Substitutions in a nanobody against tRNA 2-thiouridine synthesizing protein E

The target was tRNA 2-thiouridine synthesizing protein E from Paucidesulfovibrio.

Target sequence: MATVEFNGKSFEVDEDGFLQSFDGWNPDWVEYVKEQEGIAEITDDHQKVIEFLQDYYKKNGIAPMVRILSKVTGFKLKQIYELFPSGPGKGACKMAGLPKPTGCV

Starting nanobody, numbered sequentially along the chain: QVQLQESGGGLVQAGGSLRLSCAVSGITVSTSLMYWYRQAPGKQRELVAIIFTRGETNYADSAKGRFTISRDNTKNTVYLQMDNLKPEDTAVYYCNASANFVTYWGQGTQVTVSS

This is the structural model for those sequences.
Amino acid sequence: MATVEFNGKSFEVDEDGFLQSFDGWNPDWVEYVKEQEGIAEITDDHQKVIEFLQDYYKKNGIAPMVRILSKVTGFKLKQIYELFPSGPGKGACKMAGLPKPTGCV
Amino acid sequence: QVQLQESGGGLVQAGGSLRLSCAVSGITVSTSLMYWYRQAPGKQRELVAIIFTRGETNYADSAKGRFTISRDNTKNTVYLQMDNLKPEDTAVYYCNASANFVTYWGQGTQVTVSS
Repeated sequence: MATVEFNGKSFEVDEDGFLQSFDGWNPDWVEYVKEQEGIAEITDDHQKVIEFLQDYYKKNGIAPMVRILSKVTGFKLKQIYELFPSGPGKGACKMAGLPKPTGCV
Repeated sequence: QVQLQESGGGLVQAGGSLRLSCAVSGITVSTSLMYWYRQAPGKQRELVAIIFTRGETNYADSAKGRFTISRDNTKNTVYLQMDNLKPEDTAVYYCNASANFVTYWGQGTQVTVSS
């Protein structure tokens, strides 16, 4: 367990850098992960993925499978990697503030 | 209290058009993910369209090019314009949103497309 300081905010993270709880998420977390991923700019396409991941997690308590993410957002896996270099789990789910899950793919 | 009420369904001939409305109270459509789903007899409920909070949209393959989701933030209402309707579009159409970890569904509106 560790703490990340960014833009005057503190975030509790696990060994892999995921938020310990979704309750700790705020927009500065997006900026932090953006910098860690080397993403130049958060676009509307990034926001579509983040919004859906958070909505799905709020409803179901787990992250969606990639097939579901792709169907709802319209992005194929290749496009998800273009948006999030570390992929749907370590990239998109992390940025969305989901805790490290066994099912985030 | 959150309420979603669909309207605008009915019987229409193939090739025709319908416009569905979802009147929303208790949550704000412009700050929520808003969905249209449908369920045909004997089938599972399936996504038709989504409008994201920033206004971007996406559609199921079966709806692309024929259906348009939109919203009117001043009326707190979401729409589904359905053009070039086909018999396979026959289903009950549901408006869906979530807030505070609770999923809200409308009662559904029947759309029947005759050949």

All structures and effects on binding described here were predicted by a model, and none was measured in an experiment.

The first design carried N96R in the nanobody's CDR3, where the asparagine hydrogen-bonded to target K59. It ranked far worse than the starting sequence. The model could not place the binder with confidence, probably because a long, positively charged arginine now faced a lysine.

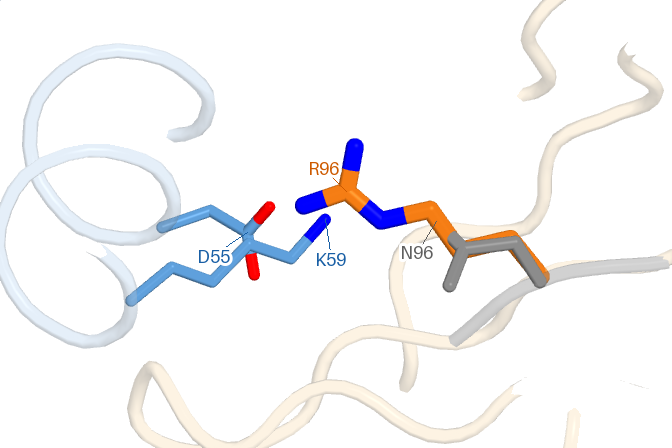
N96R laid onto the earlier design's pose, with the old side chain in gray, the new one in orange and target residues D55 and K59 in blue. Throughout, dashed lines are the polar contacts of just the one model drawn; a bond that most other predictions lack is treated as absent in the text.

L33Y changed a CDR1 leucine that lay against target E51, F52 and D55. Computed binding went down sharply, and no reliable pose emerged. The leucine may occupy a space too tight for a tyrosine ring.

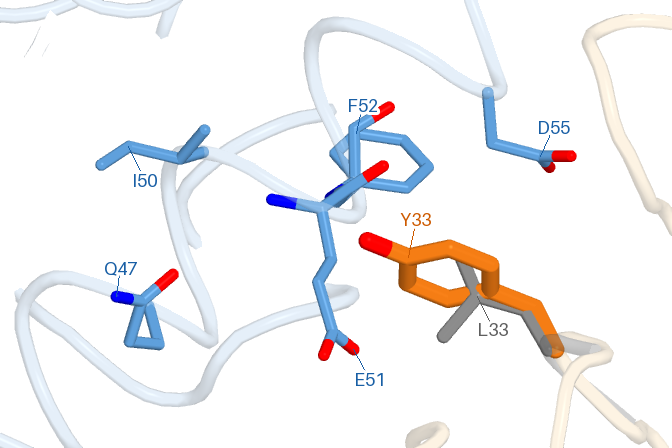
L33Y overlaid on the earlier pose, with target Q47, I50, E51, F52 and D55.

F52G removed the side chain of the binder's own F52, a CDR2 residue resting on target K48 and E51. The design came out far behind in the prediction. Its position on the target was uncertain. Lysine and glutamate have nonpolar stems beneath their charged tips, and the ring probably covered these in a way glycine could not.

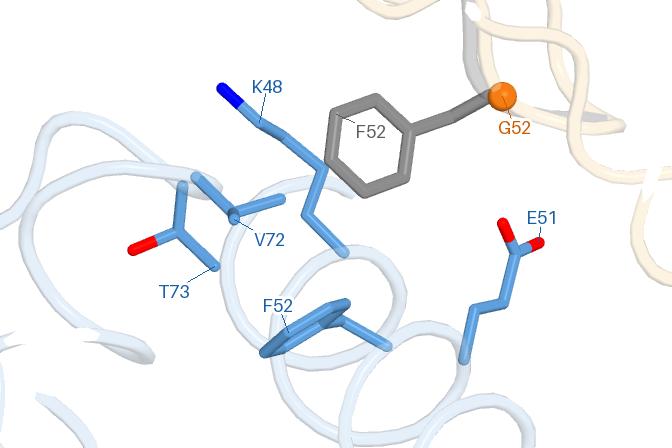
F52G overlaid on the earlier pose, with target K48, E51, F52, V72 and T73.

In CDR1, Y35W replaced a tyrosine that hydrogen-bonded to target D55. By the model, this variant was much less likely to bind, and it had no dependable pose. Tryptophan can also donate a hydrogen bond, but its donor sits elsewhere on a wider ring and may not have reached the aspartate.

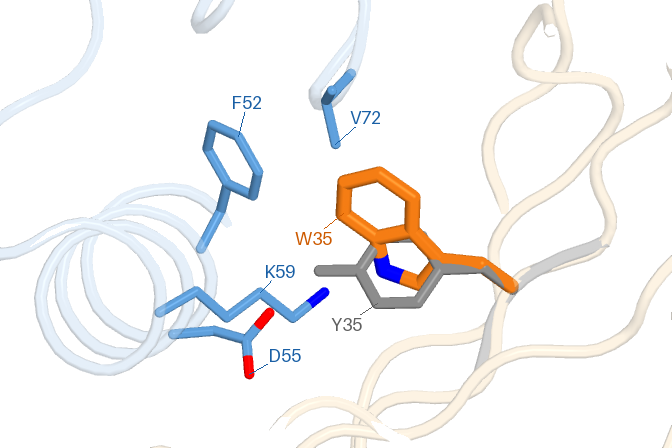
Y35W overlaid on the earlier pose, with target F52, D55, K59 and V72.

T103N altered a CDR3 threonine that only grazed target K59. This design ranked better and became the running best. The asparagine packed against K59, suggesting that its slightly greater reach closed a gap, with a neutral polar group that suits a lysine neighbor.

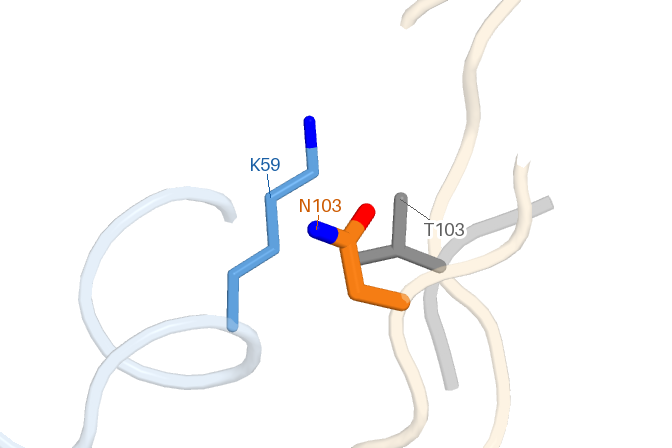
T103N beside target K59.

With N103 carried forward, L33K put a lysine in place of the leucine contacting target E51, F52 and D55. The prediction left it far behind the running best, with no trustworthy pose. A positive charge might seem suited to the nearby acids, but the site apparently depended more on compact nonpolar packing, and partly burying a charge is costly.

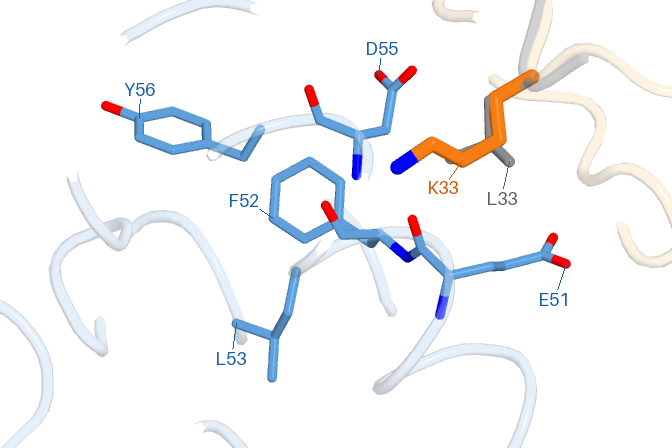
L33K overlaid on the earlier pose, with target E51, F52, L53, D55 and Y56.

F52L exchanged the binder's phenylalanine over target K48 and E51 for leucine. It ranked far worse. The model again settled on no convincing complex. Taken with the glycine variant, this suggested that nonpolar character was not enough and that the broad, flat ring mattered.

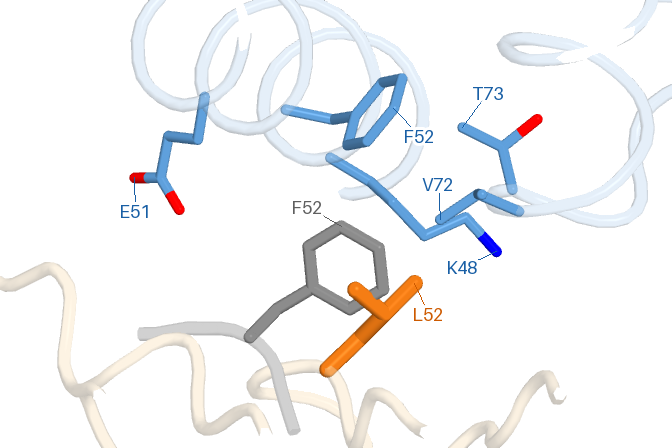
F52L with target K48, E51, F52, V72 and T73.

The next substitution, I50W, enlarged a CDR2 isoleucine that sat against target V72. Computed binding dropped steeply, and the binder could not be reliably positioned. Isoleucine and valine make a close nonpolar pair, and there was probably no room for the much larger tryptophan.

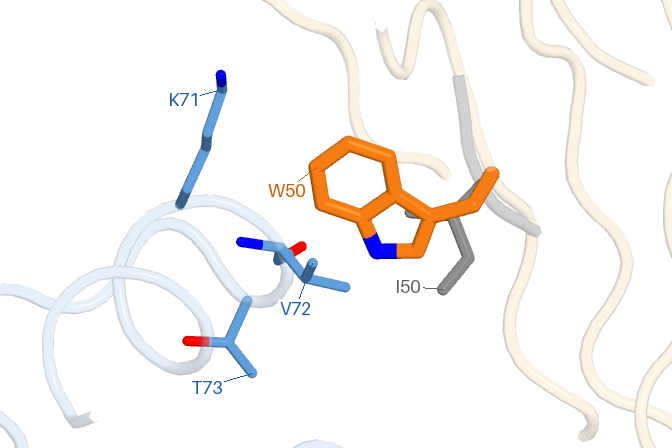
I50W overlaid on the earlier pose, with target K71, V72 and T73.

Y35S swapped the tyrosine bonded to target D55 for a smaller residue that also bears a hydroxyl. The model judged it far less likely to bind and gave no credible pose. Serine holds its hydroxyl close to the backbone, presumably too far from D55, and leaves the ring's space empty.

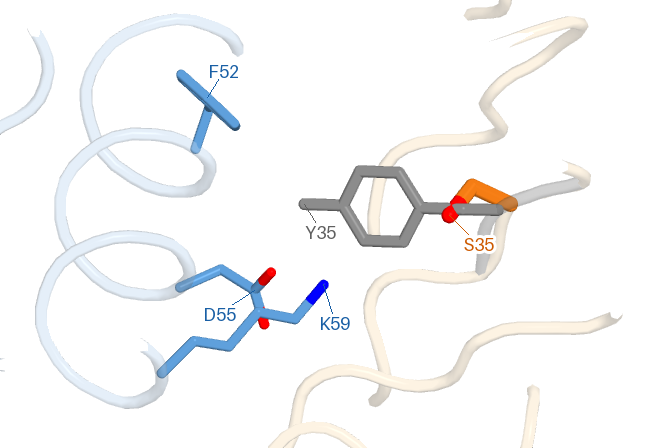
Y35S overlaid on the earlier pose, with target F52, D55 and K59.

S98T added a methyl group to a CDR3 serine that hydrogen-bonded to target D55 and touched K59. The design came out ahead in the prediction and became the running best. The threonine packed against both K58 and K59, while the bond to D55 disappeared, as did a contact between binder E56 and target K48. Better packing on the lysine stems may have outweighed the lost hydrogen bond.

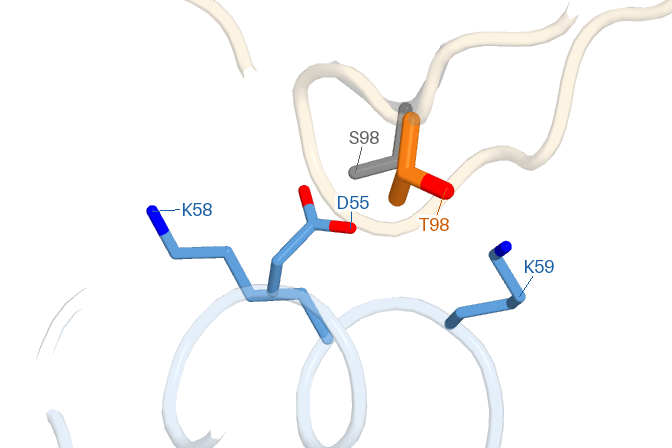
S98T with target D55, K58 and K59.

On the background of N103 and T98, F101L changed a CDR3 phenylalanine that now lay against target F22 and K58. It ranked far worse. The leucine kept the contact with K58 but lost F22, so the pairing of aromatic rings was probably an important anchor.

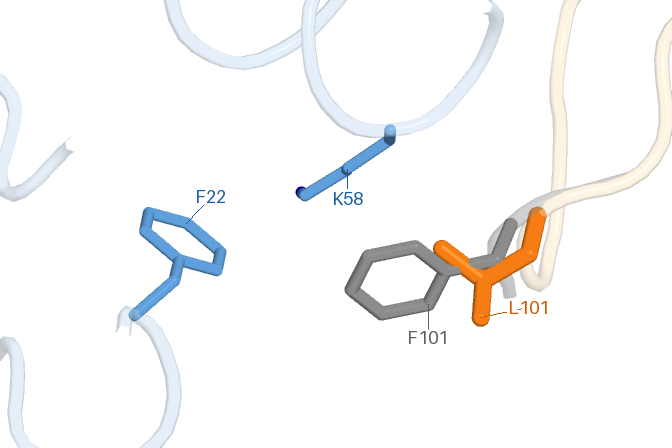
F101L with target F22 and K58.

L33Y was then tried on this newer background, where the leucine still touched target E51, F52 and D55. Computed binding fell a long way, and the pose was again unreliable. The CDR3 substitutions had apparently done nothing to make a large ring acceptable here.

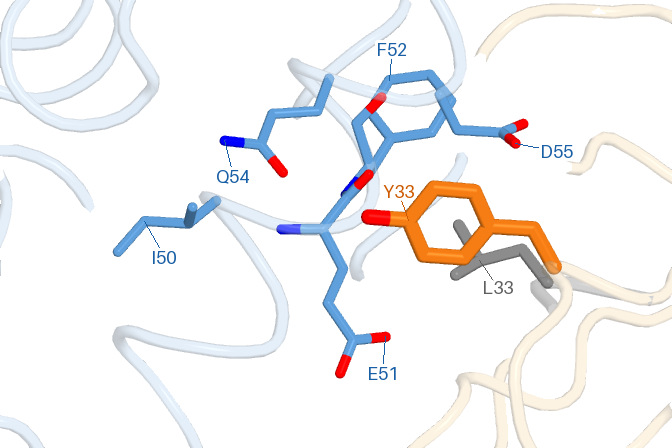
L33Y overlaid on the running best's pose, with target I50, E51, F52, Q54 and D55.

L33P placed proline at the same site, in place of the leucine against target E51, F52 and D55. The design ranked worse, though by less than the tyrosine and lysine variants had. Proline stayed in contact with E51 and D55 but no longer reached target F52. A small nonpolar residue seemed to fit without filling the site, and proline may also have constrained the loop.

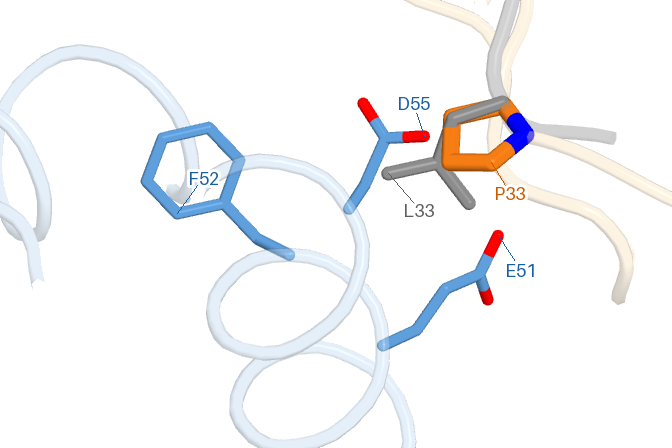
L33P with target E51, F52 and D55.

N58G removed a CDR2 asparagine that hydrogen-bonded to the backbone of target K71 and V72. By the model, the result was less likely to bind. Glycine only brushed V72, and the binder also lost the packing of framework L47 on target V72 and of its F52 on target T73. The asparagine's bonds to the end of this target helix probably held the neighboring residues in place.

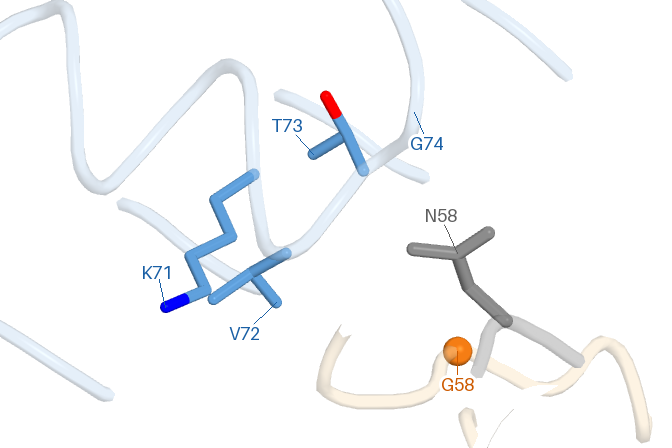
N58G with target K71, V72, T73 and G74.

Y35K offered a lysine in place of the tyrosine that both bonded to and lay against target D55. It came out far behind in the prediction, without a well-defined complex. A salt bridge was conceivable, but a flexible chain probably could not replace the rigid ring, and target K59 nearby may have repelled the charge.

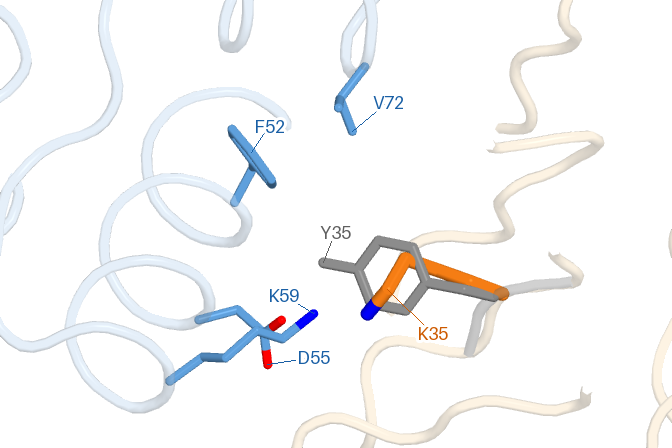
Y35K overlaid on the earlier pose, with target F52, D55, K59 and V72.

Y35L replaced that same partner of target D55 with a purely nonpolar side chain. Computed binding went down heavily. The nanobody adopted a different pose, in which the leucine made only glancing contact with target K48. Together, the tryptophan, serine, lysine and leucine variants suggested that the site needed both tyrosine's shape and its precisely placed hydroxyl.

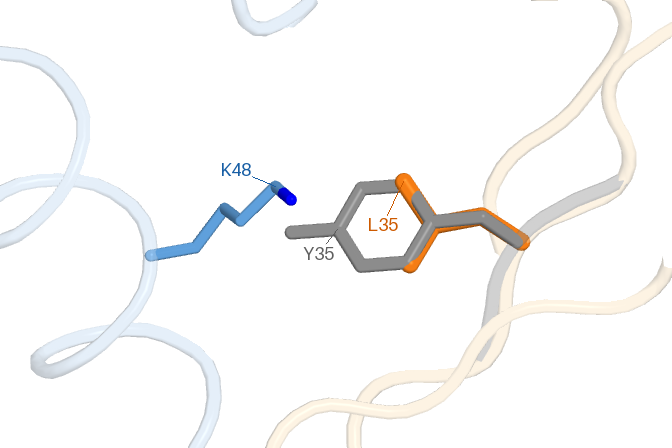
Y35L with target K48, the old binder laid onto the new pose.

E56G removed a CDR2 glutamate that sat close to target D44, another negative charge. The design ranked better and took over as the running best. Glycine had only a faint contact with target K48, while binder N58 gained packing against target T73. Relief of the repulsion was the likeliest reason, although added loop flexibility could have contributed.

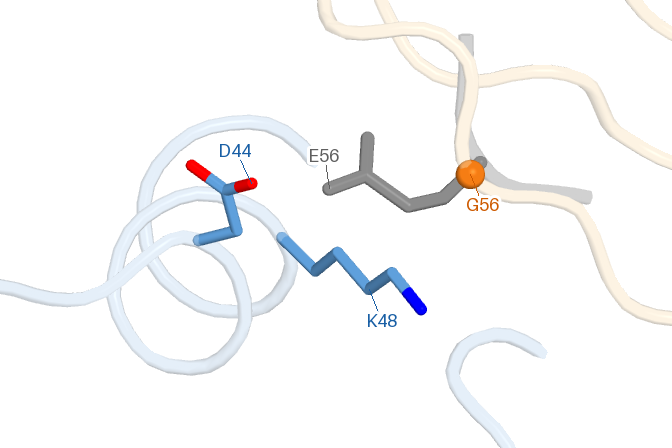
E56G with target D44 and K48.

With G56 retained, N103Q lengthened the asparagine that lay against target K59. Computed binding was about unchanged, and the running best stayed as it was. Glutamine packed against K59 too, so the extra methylene seemed to add little.

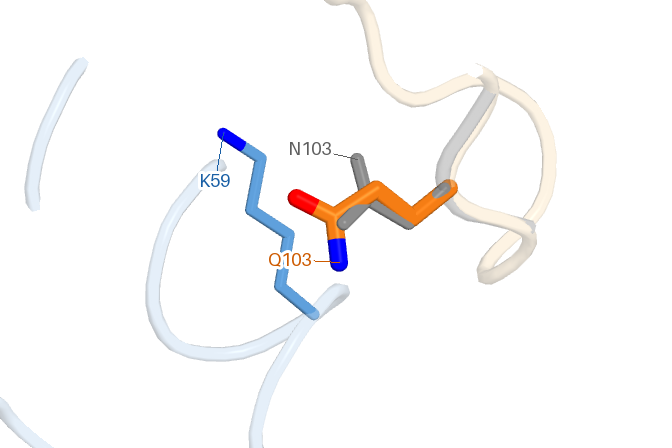
N103Q beside target K59.

The best design overall combined T103N, S98T and E56G. It ranked far better than the starting nanobody, and the model was confident of its interface.

Final sequence: QVQLQESGGGLVQAGGSLRLSCAVSGITVSTSLMYWYRQAPGKQRELVAIIFTRGGTNYADSAKGRFTISRDNTKNTVYLQMDNLKPEDTAVYYCNATANFVNYWGQGTQVTVSS

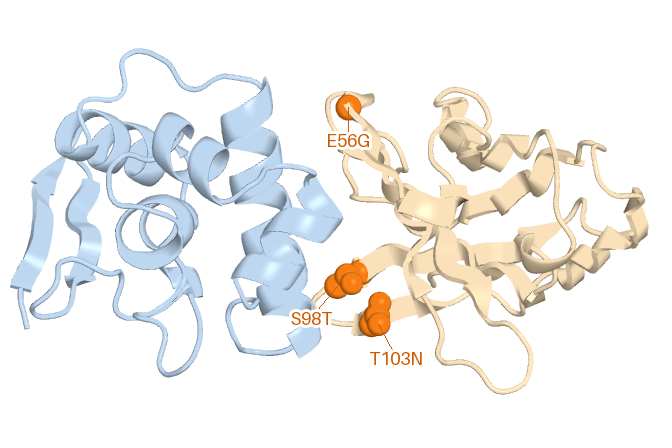
The whole final complex, with the target in pale blue, the binder in pale orange and the side chains that differ from the start as orange spheres.

The predictions favor a binder that fits closely against the target's helical face from D44 to K59 and the neighboring stretch from K71 to T73. At its center, they favor a medium-sized nonpolar leucine at binder position 33, against target E51, F52 and D55, and a tyrosine at 35 to hydrogen-bond to D55. They favor phenylalanine at binder 52, over target K48 and T73, and at 101, against target F22 and K58. Target V72 appears to want a compact nonpolar partner such as I50, with N58 bonding to the backbone of K71 and V72. In the final model, binder L47 also packed on V72, T53 hydrogen-bonded to E51, and R54 formed a salt bridge with D44 and touched Q47, though none of these was tested by substitution.

Around target K58 and K59, the predictions favor neutral polar side chains on the binder: asparagine at 96, threonine at 98, and asparagine or glutamine at 103. Near target D44, they prefer glycine to an acid at binder 56. They disfavor like charges facing each other, extra bulk at binder 33 or 50, stripping the side chain from 58, and giving up the native rings at 35, 52 or 101. Although this target surface is rich in acids, lysine at binder 33 or 35 was predicted to bind far worse than the uncharged residues that already fitted there.